# Shaping a minibinder against a ferredoxin-type domain

The target, a 4Fe-4S ferredoxin-type domain-containing protein: MEHIVKPWHGIPREEIDWHPEVDEELCIGCGLCVTGCGRMVYRFDYEKKNPVVFAPLNCMVACVTCFNTCPQHAISFPSVSTIHKWIKKHKLIQKTREELDSNREKFELPK

The starting design, a 65-residue minibinder: GDEERYVRYNFAMNLIMRMANAGEISLDEAKRRLADAAERFLRPGSEYEEIYLVQKIDFVQFLEQ

Folding the sequences together gives this model.
Amino acid sequence: MEHIVKPWHGIPREEIDWHPEVDEELCIGCGLCVTGCGRMVYRFDYEKKNPVVFAPLNCMVACVTCFNTCPQHAISFPSVSTIHKWIKKHKLIQKTREELDSNREKFELPK
Amino acid sequence: GDEERYVRYNFAMNLIMRMANAGEISLDEAKRRLADAAERFLRPGSEYEEIYLVQKIDFVQFLEQ
């Protein structure tokens, strides 16, 4: 949990409303979302036997893995289309291409 | 369609990140597998390929911490 929340392409991460929301009435407490998240967004409440969205700002913007793996469909996100509209509004494709070009060694495939 | 392709890509991306965080693969291997997953699943020119390009920066940045 020592990951620092950084701006997302120059935008404060807290301004981007992208994180999971769990419907506790549907959740069966299986823990798949907790152990399966590569960004460690969740913790597990062992007394209630349900996941807790502990670090919502760690969620990778536009990631929907836990929504799709949840056996009870208890997890929800905003629309991925909304993220694409944001990408266009803020011209992030151009900014991304510039960053890739300026940082070749960091991003190029290993030989 | 394109959404189903994105779901498959997104699965792979999250699994790759889990493995890299656990030290099971290197950062360089994670980059290679992410690029391979995007090429395999995402349609060139689609909105989802554009999302991948933007996510790639965040993916590498997170794992470098």

In the starting model, binder helix 1 lay along the target's G36–R39 and M60–T69 segments. Helix 2 reached target K106–P110, while helix 3 met target W8 and H9 and the helical residues from V80 to F107.

No binding measurements enter this account; all structures and effects are predictions. Each mutant was built on, and compared with, the best design so far, called the reference. Mutations always refer to the binder.

## Helix 3 and the target's W8–H9 loop

The V54→I/D58→E/Q65→L mutant was predicted to bind the target less well than the reference. I54 kept the contacts of valine and added target I93. However, E58 exchanged aspartate's salt bridge with target R39 for a hydrogen bond to target W8, and L65 lost glutamine's hydrogen bond to the target I4 backbone. These polar losses may have outweighed the extra packing.

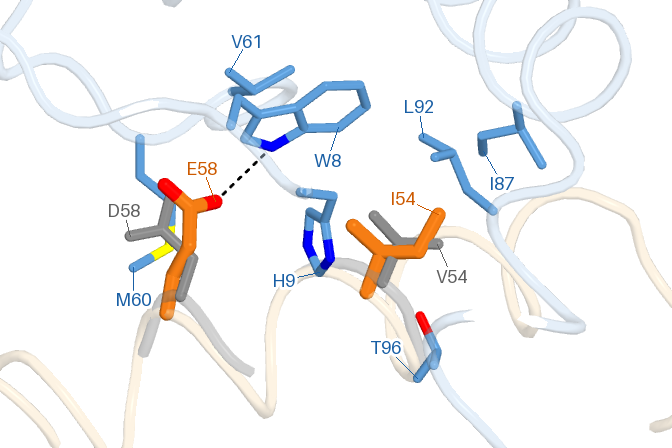
V54→I and D58→E near target W8, H9, M60 and I87, with old side chains gray, new ones orange and target residues blue. Here and below, any dashes link polar atoms that lie close in one sampled model; only those that persist from model to model count as bonds in the text.

I57→V/Q61→D was computed to be about neutral for binding. The smaller V57 retained target H9 and F107 but gave up T96, E99 and L100. D61, replacing a glutamine that had only grazed the target, formed a salt bridge with target K106 but sat near the like-charged E99. Gains and losses may have cancelled, and the starting design remained the reference.

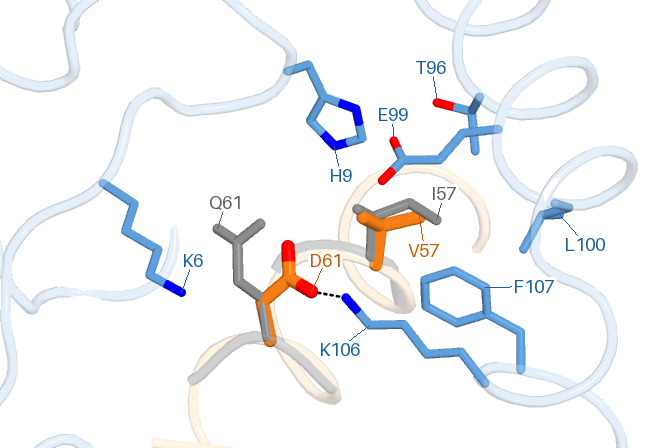
I57→V and Q61→D with target H9, E99, K106 and F107.

## Helix 1 and the flanking contacts

With M13→R/A35→H, predicted binding rose, and this mutant became the reference. R13 lay against target M60 and C63 as methionine had, a role that arginine's long aliphatic stem can fill. On helix 2, H35 touched target L109 just as alanine had. With no new partners for either residue, the contacts did not explain the gain.

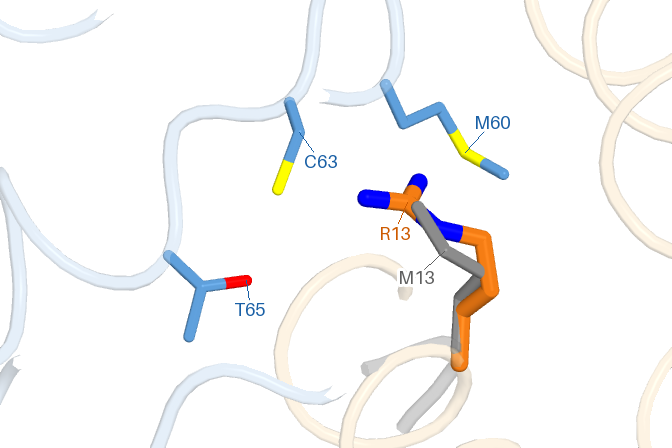
M13→R beside target M60, C63 and T65.

K56→R/Q65→I was expected to lower affinity sharply. R56 gained packing and a backbone hydrogen bond at target F107, which lysine had only brushed. At the binder's C-terminus, I65 made no lasting contact, whereas glutamine had engaged target H3, I4 and K6. Farther away, binder N14 lost its hydrogen bonds to the backbone of target G36 and G38, so the local gain apparently came at a wider cost.

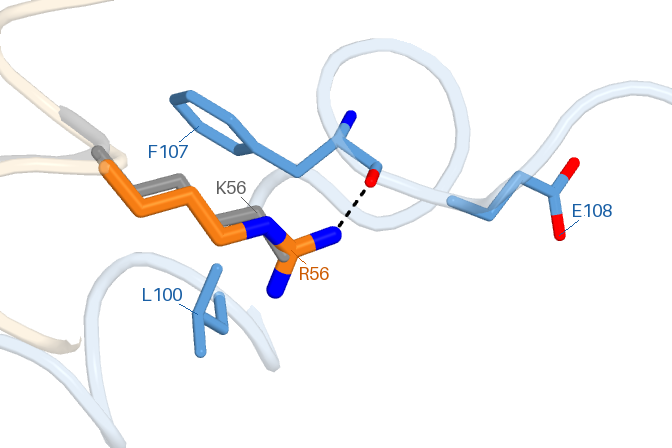
K56→R beside target L100, F107 and E108.

M17→L/I51→H gave a much worse binder in the prediction. L17 kept target G38 and added R39. H51 touched target V80, I83, H84 and I87, where isoleucine had touched only H84, but binder Y6 and Y48 both lost target V80. A polar ring may have fitted this largely hydrophobic patch poorly, despite reaching more of it.

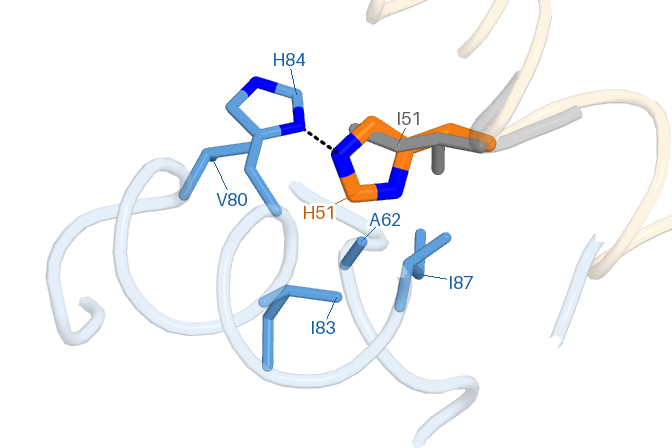
I51→H among target V80, I83, H84 and I87.

The effect of V7→L/K31→A/F59→Q was predicted to be weaker binding. L7 reached target V64 and F67, where valine had rested on N68. A31 could not make lysine's hydrogen bond to the target K106 backbone, and Q59 largely left target M60, which phenylalanine had covered. Either loss could have contributed, and the reference was kept.

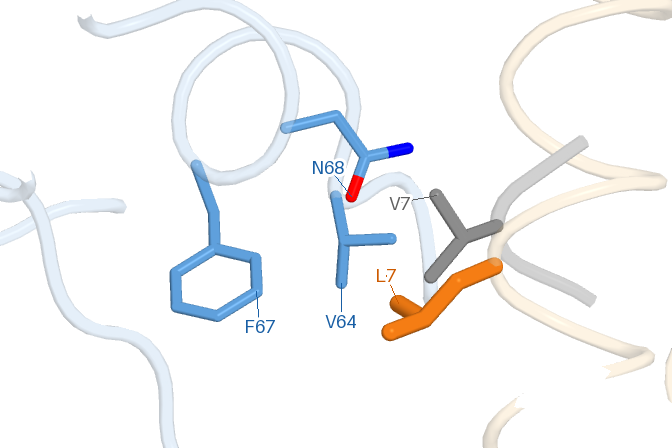
V7→L near target V64, F67 and N68.

## Helix 3 and the surface around target I87

The E50→W/V54→I mutant was predicted to bind far less well than the reference. W50 lay against target I93 and R97 but lacked glutamate's hydrogen bond to target H84. I54 kept target W8, H9 and I87 while losing L92, and binder Y6 and Y48 again lost target V80. The added bulk may have changed how the helices sat.

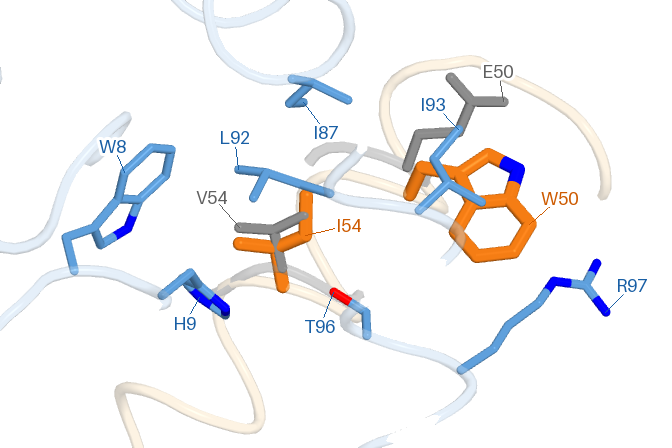
E50→W and V54→I with target W8, H9, I87, I93 and R97.

I51→V/F62→I was unfavorable for modelled binding. V51 added target V80 and I87 to its H84 contact. I62 kept target R39 and gained M60, but lost the H3 and M40 contacts of the aromatic ring. Helix 1 also shed hydrogen bonds to target T65 and G36, suggesting that the smaller side chains had shifted the fit.

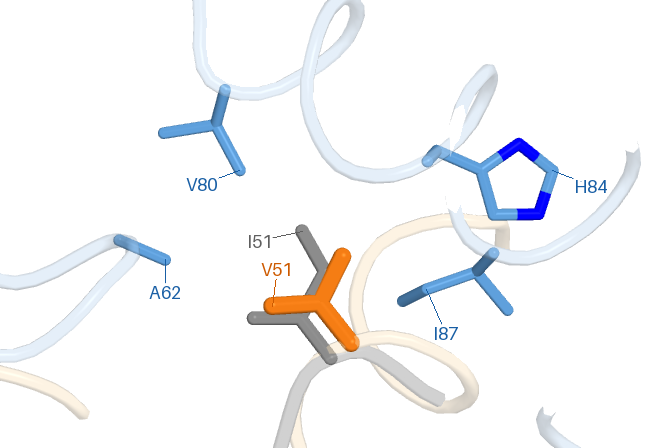
I51→V near target A62, V80, H84 and I87.

With V7→G/V54→L/I57→V, computed binding went up, and all three mutations passed into the new reference. L54 kept target W8, H9, I87 and L92 and added I93. V57 again retained only target H9 and F107, and G7 all but withdrew from target N68. Leucine's shape may have suited the hydrophobic pocket, but I54 had once reached the same residues in a poorer mutant, so contacts alone could not assign the credit.

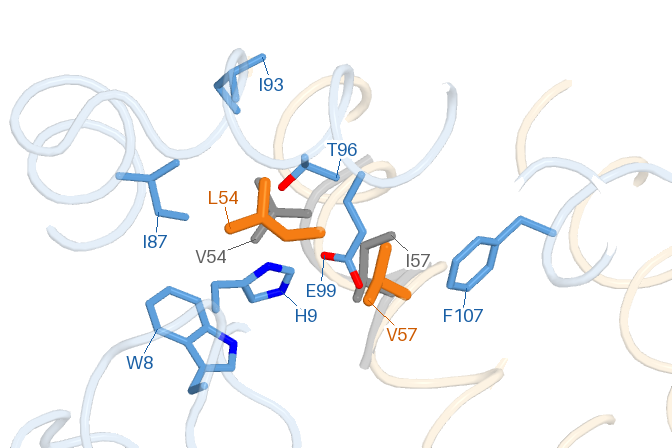
V54→L and I57→V with target W8, H9, I87, I93 and F107.

## Helix 1 at target T65, and the binder's C-terminus

N10→V/R18→K/F62→N was expected to reduce affinity greatly. Asparagine at position 10 had hydrogen-bonded to target T65 and the V64 backbone, whereas valine merely touched target C63 and V64. K18 lost arginine's hydrogen bond to the target T35 backbone, and N62 scarcely reached target R39, against which phenylalanine had rested. Each mutation removed an interaction, so none could be singled out.

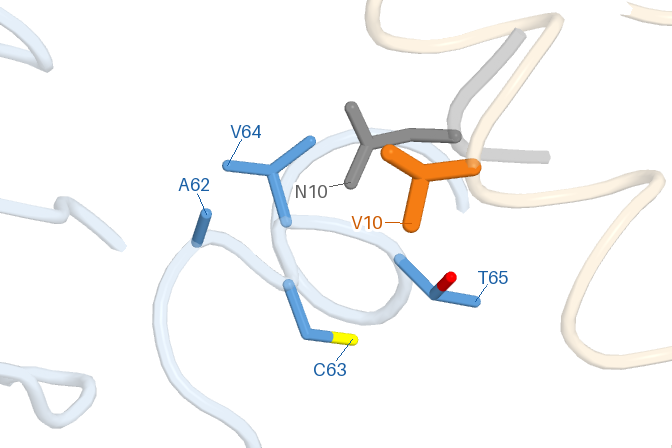
N10→V beside target A62, C63, V64 and T65.

Y6→L/E47→L/Q65→E produced a far worse predicted binder, with no reliable bound arrangement. In the reference, Y6 had hydrogen-bonded to the target A62 backbone and touched V64 and V80, while E47 had met target H84 and Q65 target K6. Leucine lacks tyrosine's hydroxyl and reach, which offered one possible explanation, but the new contacts could not be judged.

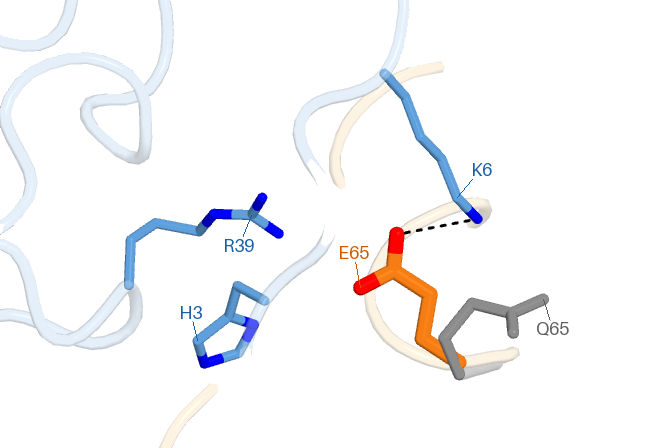
Q65→E with target H3, K6 and R39.

R13→E/D58→E/Q65→M was predicted to weaken binding. E13 formed a salt bridge with target R39 and kept M60, though not C63, while M65 touched target K6 as glutamine had. E58 still bonded to target W8 but lost aspartate's hydrogen bonds with H9 and R39. Both mutants carrying E58 had thus fared worse, hinting that the shorter acid fitted better.

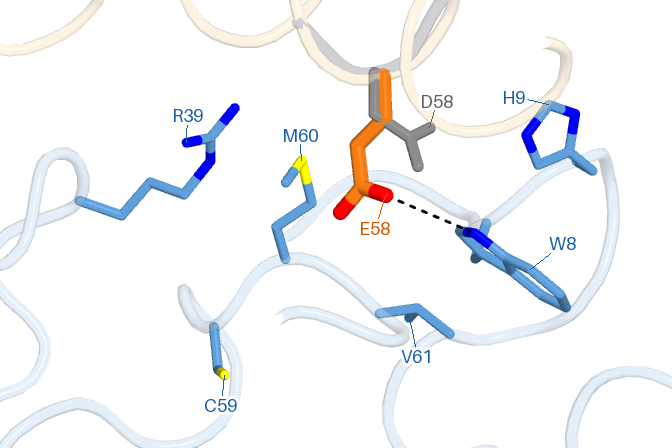
D58→E near target W8, H9, R39 and M60.

The N10→S/F11→I mutant was predicted to bind better than the reference and replaced it. S10 preserved asparagine's hydrogen bonds and added one to the target T65 backbone. I11 touched target T65, N68 and T69, where phenylalanine had met only T69. A small hydroxyl beside a compact hydrophobic group plausibly let helix 1 sit more snugly, although their contributions were not separated.

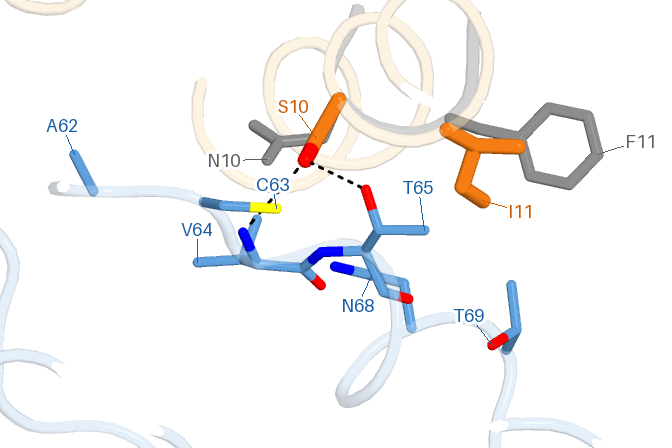
N10→S and F11→I against target V64, T65, N68 and T69.

## The target's G36–G38 segment and neighboring surfaces

N14→M/R18→K/L54→Q was strongly unfavorable for predicted binding, and the complex could not be modelled with confidence. N14 had bonded to the backbone of target G36 and G38, and R18 to that of T35. Methionine could not stand in for the amide, and glutamine brought a polar group to the position that had filled the hydrophobic pocket at target W8, I87 and L92. Any of the three mutations might have mattered.

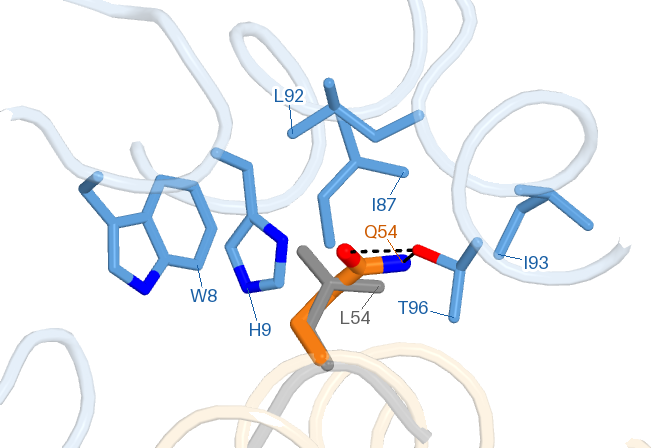
L54→Q with target W8, H9, I87 and L92.

With S10→V/I11→T, modelled binding fell steeply. V10 kept a main-chain hydrogen bond to target T65 but lost those made by the serine hydroxyl. T11 retained target T65 while giving up N68 and T69, and binder N14 lost its bonds to target G36 and G38. As in the earlier V10 mutant, the result suggested a need for a hydrogen-bonding side chain here.

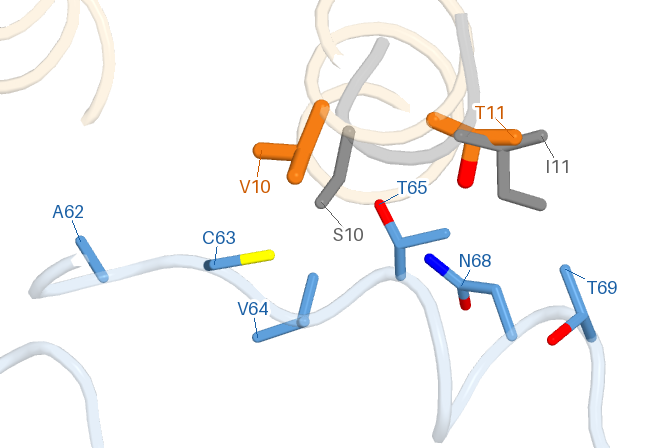
S10→V and I11→T against target V64, T65, N68 and T69.

R13→A/E50→W/Q55→L was expected to cut affinity severely. A13 no longer reached target M60, and W50 only skimmed target H84 and I93, the latter previously glutamate's partner. L55 lost glutamine's contact with target M60 and its hydrogen bond to the V61 backbone. Uncovering M60 from both helices may have been costly, and tryptophan offered little in return.

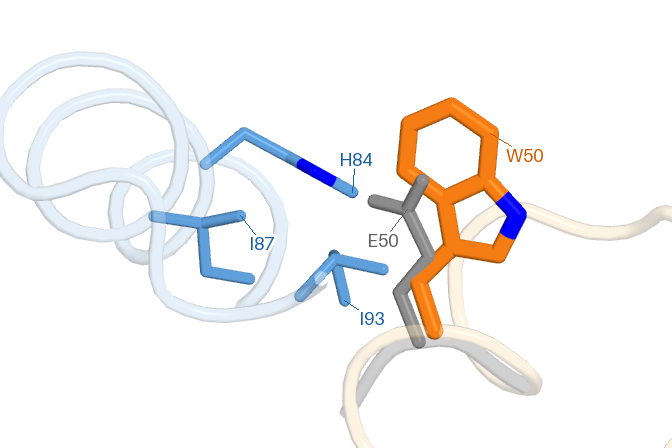
E50→W near target H84, I87 and I93.

N14→L/I51→K yielded a much poorer predicted binder, again without a trustworthy placement. Leucine could not supply asparagine's hydrogen bonds to target G36 and G38. Lysine introduced a charge where isoleucine had nestled among target A62, V80, I83 and H84. Both were plausible causes, and the reference stood.

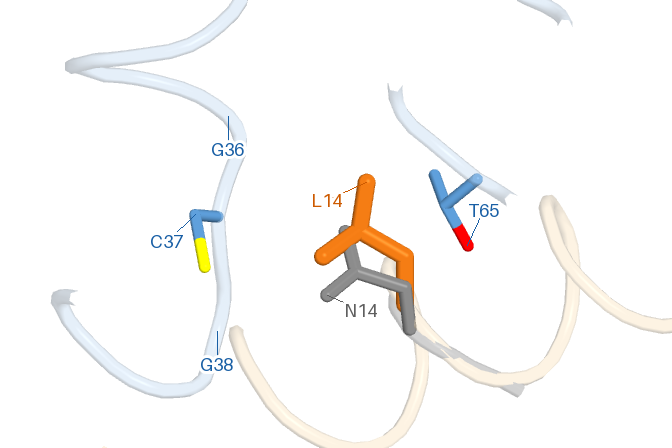
N14→L laid onto the earlier design's pose, beside target G36, C37, G38 and T65.

## The resulting interface

The best design overall carried V7→G/N10→S/F11→I/M13→R/A35→H/V54→L/I57→V. It was predicted to bind far better than the starting design, with a confidently modelled interface.

Its sequence: GDEERYGRYSIARNLIMRMANAGEISLDEAKRRLHDAAERFLRPGSEYEEIYLLQKVDFVQFLEQ

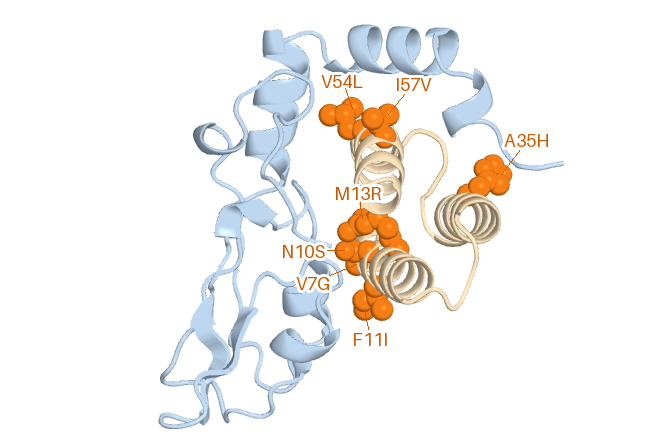
The whole final complex, with the target pale blue, the binder pale orange and side chains that differ from the start as orange spheres.

Because mutations always came in groups, the preferences at single positions remained inferences. On binder helix 1, the predictions favored side chains that bond to the target's backbone: Y6 at A62, a small polar S10 at V64 and T65, N14 at G36 and G38, and R18 at T35. The bond from binder N14 to target G36 disappeared in many poorer mutants, even when position 14 was unchanged. A branched hydrophobic residue suited binder position 11, and a long side chain at 13 covered target M60.

On binder helix 3, the predictions favored isoleucine at 51 against target V80, I83 and H84, and leucine at 54 among target W8, H9, I87 and L92. Valine sufficed at 57. Around this hydrophobic center, they favored keeping binder Q55 for the target V61 backbone, the short acid D58 for target W8 and H9, and the aromatic F62 against target R39.

The predictions argued against nonpolar replacements at binder positions 10 and 14, polar or charged groups at 51 and 54, tryptophan at 50 and glutamate at 58. A new salt bridge or extra packing was no assurance of better predicted binding, particularly when the backbone hydrogen bonds of helix 1 were lost along the way.